# Substitutions in a nanobody directed at a putative pterin-4-alpha-carbinolamine dehydratase

A loop glycine, with no side chain to cover its backbone, is the most distinctive residue of this site on a putative pterin-4-alpha-carbinolamine dehydratase from Hyphomicrobiales. It lies between an alanine and an arginine, and strands bearing both charged and nonpolar residues form the other main part of the site. Every structure and every verdict on binding below is computed, and none has been measured.

Target sequence: MFRGIFRTYGSPGKRVNLKPSPGSIESQFVKETNMSERLSREARSAAVNELSGWSEVAGREAIARTFTFRDFNEAFGFMARVALVAEKSDHHPEWRNVYRTVEVVLATHDAGGVTERDIKLAEAMNAIARQFGVI

Starting nanobody (VHH): QVQLQESGGGLVQAGGSLRLSCAASGSIDSGYIMGWYRQAPGKEREFVAAILYDGNTYYADSVKGRFTISRDNAKNTVYLQMNSLKPEDTAVYYCAVKDIFSPKFQYWGQGTQVTVSS

Predicted complex (target, then binder):
Amino acid sequence: MFRGIFRTYGSPGKRVNLKPSPGSIESQFVKETNMSERLSREARSAAVNELSGWSEVAGREAIARTFTFRDFNEAFGFMARVALVAEKSDHHPEWRNVYRTVEVVLATHDAGGVTERDIKLAEAMNAIARQFGVI
Amino acid sequence: QVQLQESGGGLVQAGGSLRLSCAASGSIDSGYIMGWYRQAPGKEREFVAAILYDGNTYYADSVKGRFTISRDNAKNTVYLQMNSLKPEDTAVYYCAVKDIFSPKFQYWGQGTQVTVSS
Repeated sequence: MFRGIFRTYGSPGKRVNLKPSPGSIESQFVKETNMSERLSREARSAAVNELSGWSEVAGREAIARTFTFRDFNEAFGFMARVALVAEKSDHHPEWRNVYRTVEVVLATHDAGGVTERDIKLAEAMNAIARQFGVI
Repeated sequence: QVQLQESGGGLVQAGGSLRLSCAASGSIDSGYIMGWYRQAPGKEREFVAAILYDGNTYYADSVKGRFTISRDNAKNTVYLQMNSLKPEDTAVYYCAVKDIFSPKFQYWGQGTQVTVSS
């Protein structure tokens, strides 16, 4: 009986406590305990000044950038690559796509403002956009 | 196009209360943030409060705990309940609306005067 040797098919008793392995990409993204802390006004302003194309948003504590690509293929390709990064870091943008334009707002809802997670995702978005020639 | 009409301003003694209303005409949906700014004589227009369609709110430090913003999405109306008013709150109060993705507020009302006497 296969369950006598070991056992485990789609059933109770399988391993339910799956943790990321040490050194996994997920483990790397979780290592910074202060990345979820709301940035001070000064730290946020300094970080945004180093982020090409990003600005602070009126009426909420958030940062924003609009990306314009050559066509829809590039805009969707940008969004697809960003989606993979966002899912791995468990941090997702507010965004809207119309044709070749992608409008983005980043904020950390649980922190009530902008955190280092928003800054890191903005950096990743800029890096991916550069691969399509968007500075 | 969005047009905004403020009401509820007036003269009140320090420590008193006022409630401002702003009705929006035109299409306002979940893609818009509504808020209030104010401008005292000789000063720049300053942020007071904003509210998202889902009810999340943001306040300037100078009004936290005294002012409450709310919205009625069915009426396209935003309210500002102003309690514990101080002479420093004297200003023209402007209703403002923006697209959630816009960095700046796009639509503005004519303003309503609030005067707090000492």

Numbering runs sequentially along each chain rather than by an antibody convention. In the starting model, the binder's Phe47, Ala50 and Phe105 gather on that glycine, target Gly59, while binder Tyr58 rests against target Arg60. The third complementarity-determining region (CDR3) spans both parts of the site. Its Pro103 makes a backbone hydrogen bond with target Ala58, its Asp99 forms a salt bridge with target Arg96, and its Phe101 lies across the strands.

## p.Gly31Ile

Replacing Gly31 in CDR1 with isoleucine is strongly disfavored by the calculation. The glycine has no consistent contact with the target, yet the variant cannot be placed reliably, so the contacts do not explain the result. The starting design is retained.

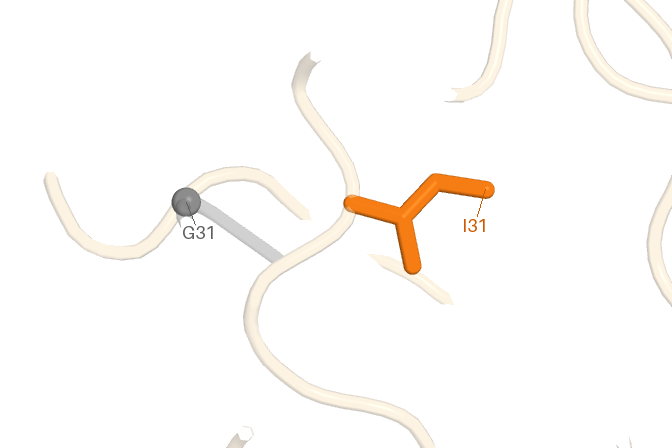
The p.Gly31Ile substitution is overlaid on the earlier pose, with the old residue gray and the new orange, and no target residue (blue in close-ups) near enough to draw. These views use one predicted model apiece and draw its polar contacts as dashes; some don't hold up in repeat predictions, and the text doesn't count them.

## p.Ala50Leu, p.Leu52Val and p.Phe101Tyr

Leucine at 50 and valine at 52 in CDR2, together with tyrosine at 101 in CDR3, are predicted to be highly damaging. Beforehand, Ala50 sits against target Gly59, Leu52 grazes target Arg60, and Phe101 covers target Glu94, Trp95, Arg96, Glu103 and Val105. Afterward, no dependable pose emerges. Crowding at the glycine or an awkwardly buried hydroxyl could be responsible, but the effects cannot be separated, and all three substitutions are dropped.

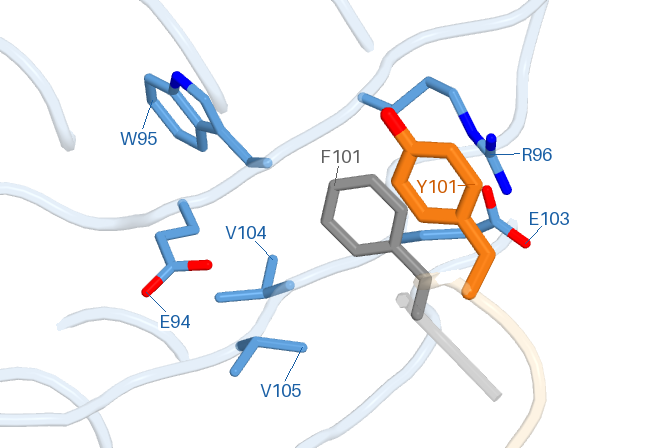
The p.Phe101Tyr substitution is overlaid on the earlier pose beside target Glu94, Trp95, Arg96, Glu103, Val104 and Val105.

## p.Lys104Glu

Exchanging Lys104 in CDR3 for glutamate is predicted to be beneficial. Both residues only brush target Ala58, so no new contact accounts for the gain. The charge reversal may act at a distance, although that is conjecture. This variant becomes the best design so far, and Glu104 is carried forward.

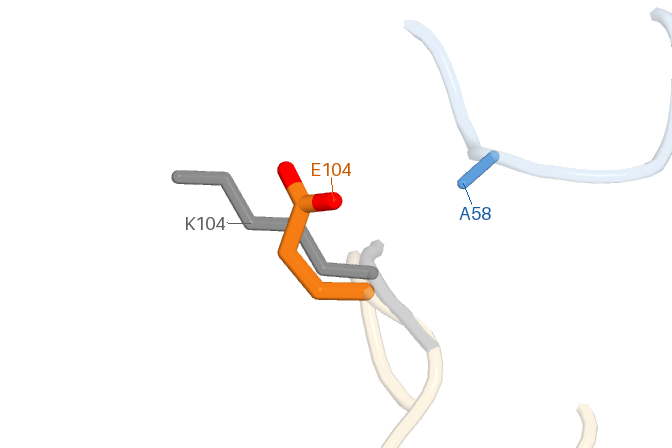
The p.Lys104Glu substitution is shown with target Ala58.

## p.Ile100Leu

The variant with leucine in place of Ile100 in CDR3 scores below the best design so far. Isoleucine lightly touches target Glu94 and Val105, and leucine keeps these marginal contacts while also grazing target Arg60. Elsewhere, a salt bridge between binder Asp61 and Arg41, on a target helix, disappears. Moving the side-chain branch may shift the binder enough to break that pair. Ile100 stays.

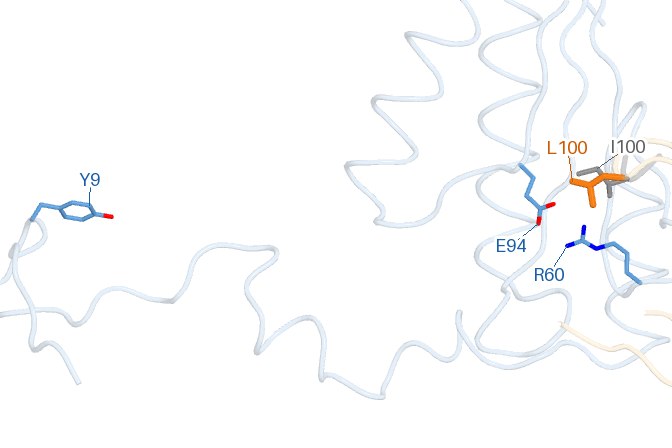
The p.Ile100Leu substitution is shown with target Tyr9, Arg60 and Glu94.

## p.Tyr58Asn

Asparagine in place of Tyr58 in CDR2 is predicted to stabilize the complex. The tyrosine lies against target Arg60 and Glu61, whereas the smaller amide only skims these residues and target Gly59. Meanwhile, binder Phe101 gains contact with target Val104. Removing the ring may let the binder settle better on the strands, which would make a local loss of packing worthwhile. Asn58 joins Glu104 in the best design so far.

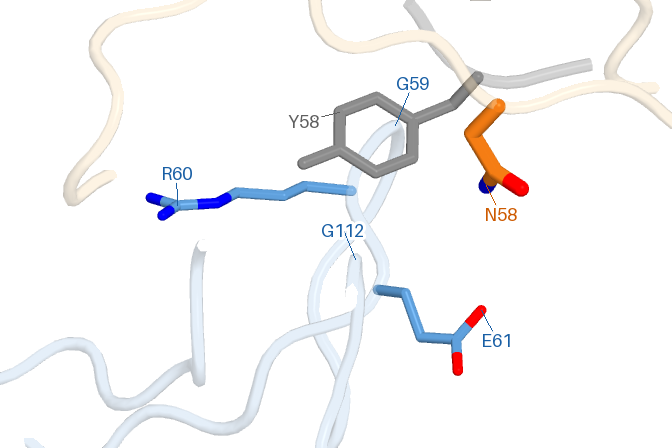
The p.Tyr58Asn substitution is shown with target Gly59, Arg60, Glu61 and Gly112.

## p.Phe101Asp

Aspartate at position 101 of CDR3 is predicted to be severely deleterious. The phenyl ring spans target Glu94 to Arg96 and Glu103 to Val105, and the variant has no well-defined position on the target. Although aspartate might pair with target Arg96, it gives up a broad nonpolar face and brings negative charge toward two glutamates. Either cost could contribute, and Phe101 is kept.

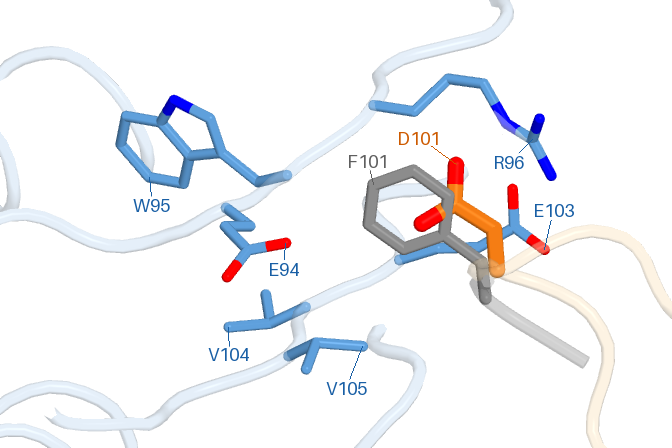
The p.Phe101Asp substitution is superimposed on the earlier pose with target Glu94 to Arg96 and Glu103 to Val105.

## p.Tyr32Asn, p.Ile33Leu and p.Lys98Thr

Asparagine at 32 and leucine at 33 in CDR1, combined with threonine at 98 in CDR3, score far below the best design so far. In that design, Ile33 leans on target Arg60 and Lys98 on target Ala58, while Tyr32 has no persistent partner. The variant yields no trustworthy complex and is discarded. Its fit around the target loop may be disturbed, but no single substitution can be blamed.

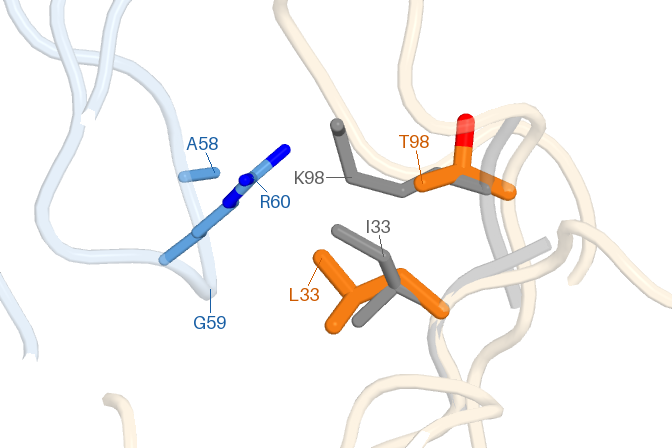
The p.Ile33Leu and p.Lys98Thr substitutions are overlaid on the earlier pose with target Ala58, Gly59 and Arg60.

## p.Leu52Phe, p.Phe101Tyr and p.Pro103Gly

Phenylalanine at 52 in CDR2, with tyrosine at 101 and glycine at 103 in CDR3, is heavily disfavored by the calculation. The original residues meet target Arg60, the strands and the backbone of target Ala58, respectively, and the variant's contacts cannot be assigned. Glycine could in principle keep the backbone hydrogen bond, but it lacks the rigidity with which proline may position it. The other substitutions could matter as much, and none is adopted.

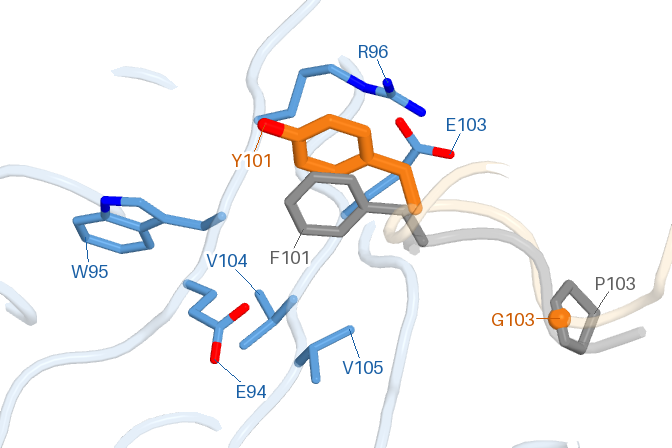
The p.Phe101Tyr and p.Pro103Gly substitutions are overlaid on the earlier pose with target Glu94 to Arg96 and Glu103 to Val105.

## p.Phe101Gln

Glutamine in place of Phe101 is predicted to destabilize the complex greatly. The ring's packing across the target strands gives way to an uncertain placement. Because glutamine is neutral, charge repulsion cannot explain both this result and that of aspartate. Loss of the flat, hydrophobic surface is the likelier shared cause, and the phenylalanine remains.

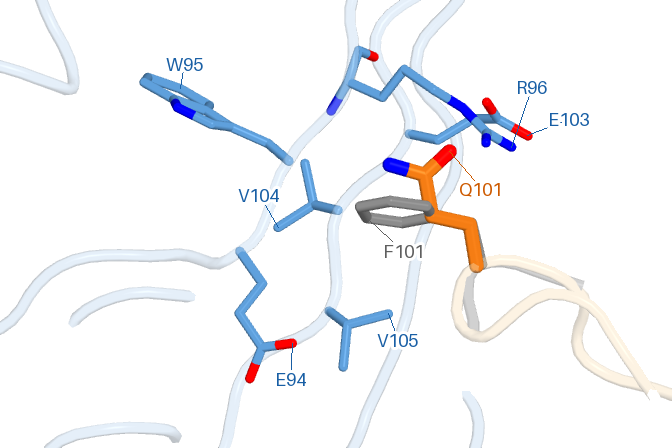
The p.Phe101Gln substitution is superimposed on the earlier pose with target Glu94 to Arg96 and Glu103 to Val105.

## p.Phe105Tyr

Converting Phe105 in CDR3 to tyrosine is predicted to be very damaging. The phenylalanine rests on target Ala58 and Gly59, and one added hydroxyl leaves the binder without a reliable pose. This small, largely nonpolar patch may offer the hydroxyl neither room nor a suitable hydrogen-bond partner. The substitution is set aside.

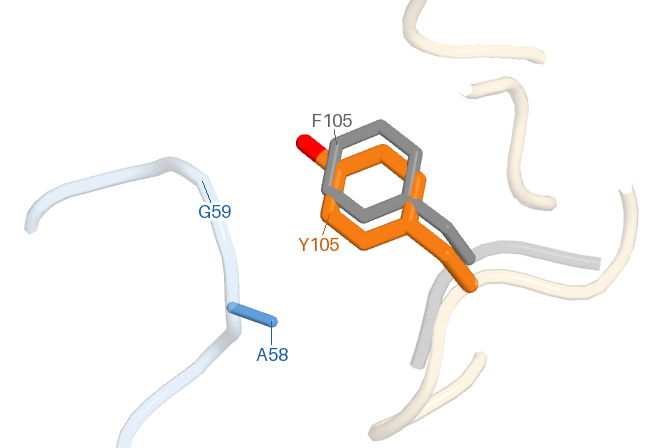
The p.Phe105Tyr substitution is shown with target Ala58 and Gly59.

## p.Phe105Leu

Leucine at the same binder position also scores far below the best design so far. It preserves hydrophobicity, but no convincing arrangement replaces the ring's contact with target Ala58 and Gly59. Taken with the tyrosine variant, this suggests that the exposed loop backbone suits a side chain that is both flat and nonpolar. Phe105 is retained.

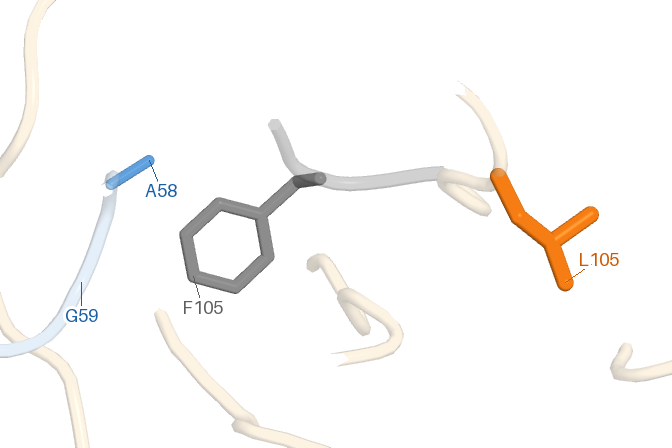
The p.Phe105Leu substitution is overlaid on the earlier pose with target Ala58 and Gly59.

## p.Leu52Phe

On its own, phenylalanine in place of Leu52 in CDR2 is strongly disfavored by the calculation. Leucine fits against target Arg60, whereas the variant finds no settled orientation, perhaps because the ring is too large for the space. This substitution would thus have sufficed to spoil the earlier combination containing it, although that does not clear its companions. Leu52 stays.

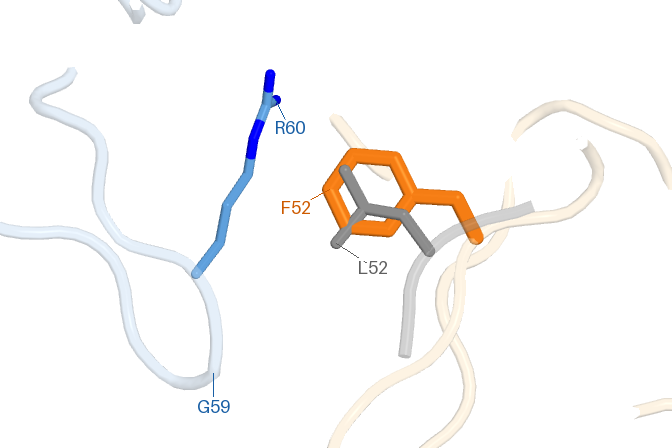
The p.Leu52Phe substitution is shown with target Gly59 and Arg60.

## p.Phe101Asn

Asparagine at binder position 101 is predicted to be highly deleterious. With the ring gone from the target strands, the interface is again unresolved. Aspartate, glutamine and asparagine differ in charge or length but fare alike, supporting the inference that this position needs broad nonpolar packing. The best design so far is unchanged.

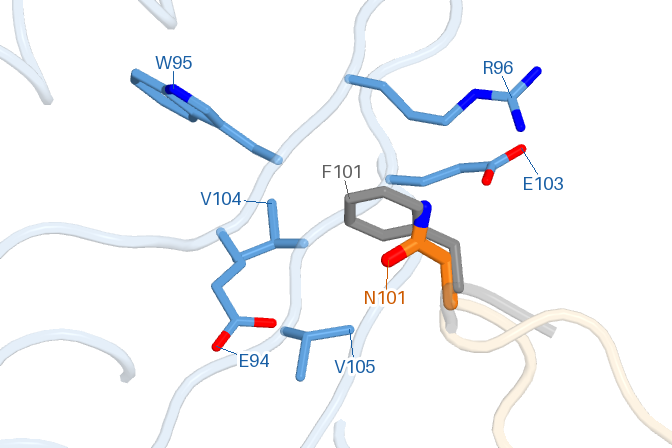
The p.Phe101Asn substitution is shown with target Glu94 to Arg96 and Glu103 to Val105.

## p.Leu52Phe, p.Asp99Phe and p.Phe105Ile

Phenylalanines at 52 in CDR2 and 99 in CDR3, with isoleucine at 105, are predicted to destabilize the complex severely. The original residues pack against target Arg60, pair with target Arg96, and cover target Ala58 and Gly59, respectively. The variant has no credible pose and is dropped. Losing the salt bridge is plausibly costly, but p.Leu52Phe is already damaging alone, so the importance of Asp99 remains open.

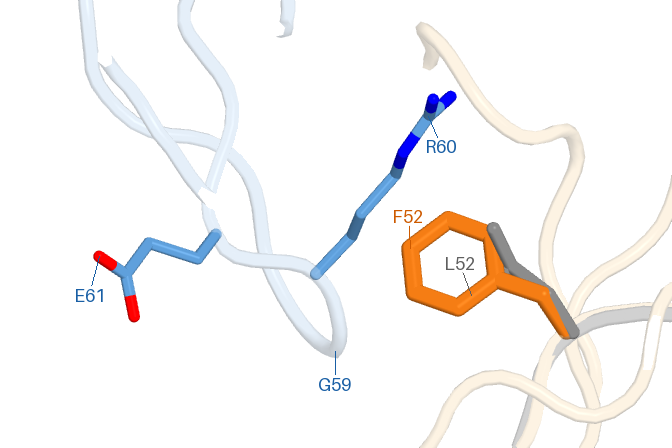
The p.Leu52Phe substitution is overlaid on the earlier pose with target Gly59, Arg60 and Glu61.

## p.Gly31Ile, p.Ile100Arg and p.Ser102Lys

Isoleucine at 31 in CDR1, with arginine at 100 and lysine at 102 in CDR3, is predicted to be highly advantageous. Ile100 only grazes target Glu94 and Val105, and Ser102 has no lasting contact. In their place, Arg100 forms a salt bridge with target Glu94 and Lys102 with target Glu103, one on each side of binder Phe101. Binder Asn58 also gains a hydrogen bond to the backbone of target Gly59.

The new pairs appear to outweigh the nearness of like charges, Arg100 to target Arg60 and Lys102 to target Arg96. Ile31 makes no consistent contact and is strongly disfavored alone in the starting design, so the basic residues are the more plausible source of the gain, although no variant isolates them. All three substitutions are kept.

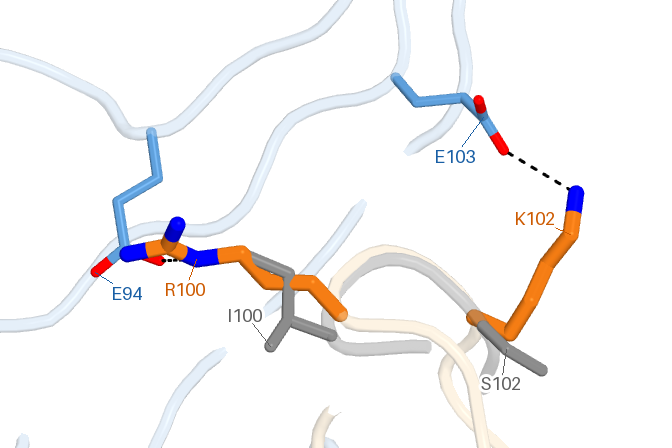
The p.Ile100Arg and p.Ser102Lys substitutions are shown with target Glu94 and Glu103.

## The resulting design and its interface

The best design overall carries p.Gly31Ile, p.Tyr58Asn, p.Ile100Arg, p.Ser102Lys and p.Lys104Glu. It scores far above the starting nanobody, and its interface is predicted with confidence.

Final sequence: QVQLQESGGGLVQAGGSLRLSCAASGSIDSIYIMGWYRQAPGKEREFVAAILYDGNTNYADSVKGRFTISRDNAKNTVYLQMNSLKPEDTAVYYCAVKDRFKPEFQYWGQGTQVTVSS

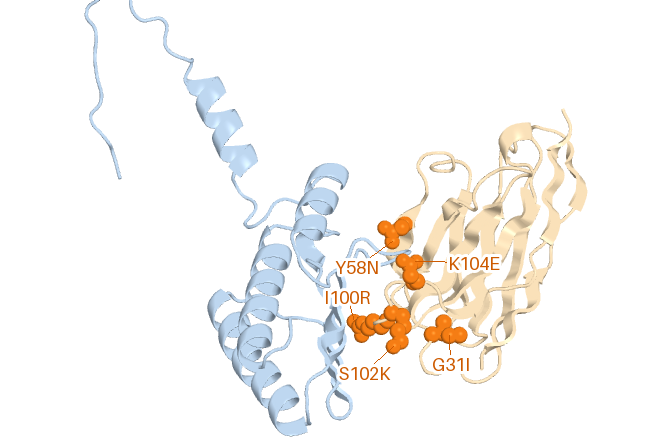
The whole final complex is shown with the target pale blue, the binder pale orange and the side chains that differ from the start as orange spheres.

On the target's strands, the predictions favor a nonpolar ring surrounded by complementary charges. Binder Phe101 supplies the ring, acidic Asp99 meets target Arg96, and the long basic side chains at binder positions 100 and 102 reach target Glu94 and Glu103.

On the target's loop, they favor a close steric fit. Binder Phe105, Phe47 and the small Ala50 enclose target Gly59, while the aliphatic Ile33 and Leu52 lie against target Arg60. Binder Pro103 and Asn58 hydrogen-bond to the loop backbone, with the small amide preferred to tyrosine at 58. Glutamate is preferred to lysine at binder position 104, despite minimal contact. Support for binder positions 33, 47, 50, 99 and 103 rests mainly on modelled contacts, since none is varied alone.

The predictions argue against acidic or amide side chains at binder position 101, aromatic bulk at 52, and leucine at 100. They also caution against seemingly conservative changes to binder Phe105, where both adding a hydroxyl and trading the ring for leucine carry a large computed cost.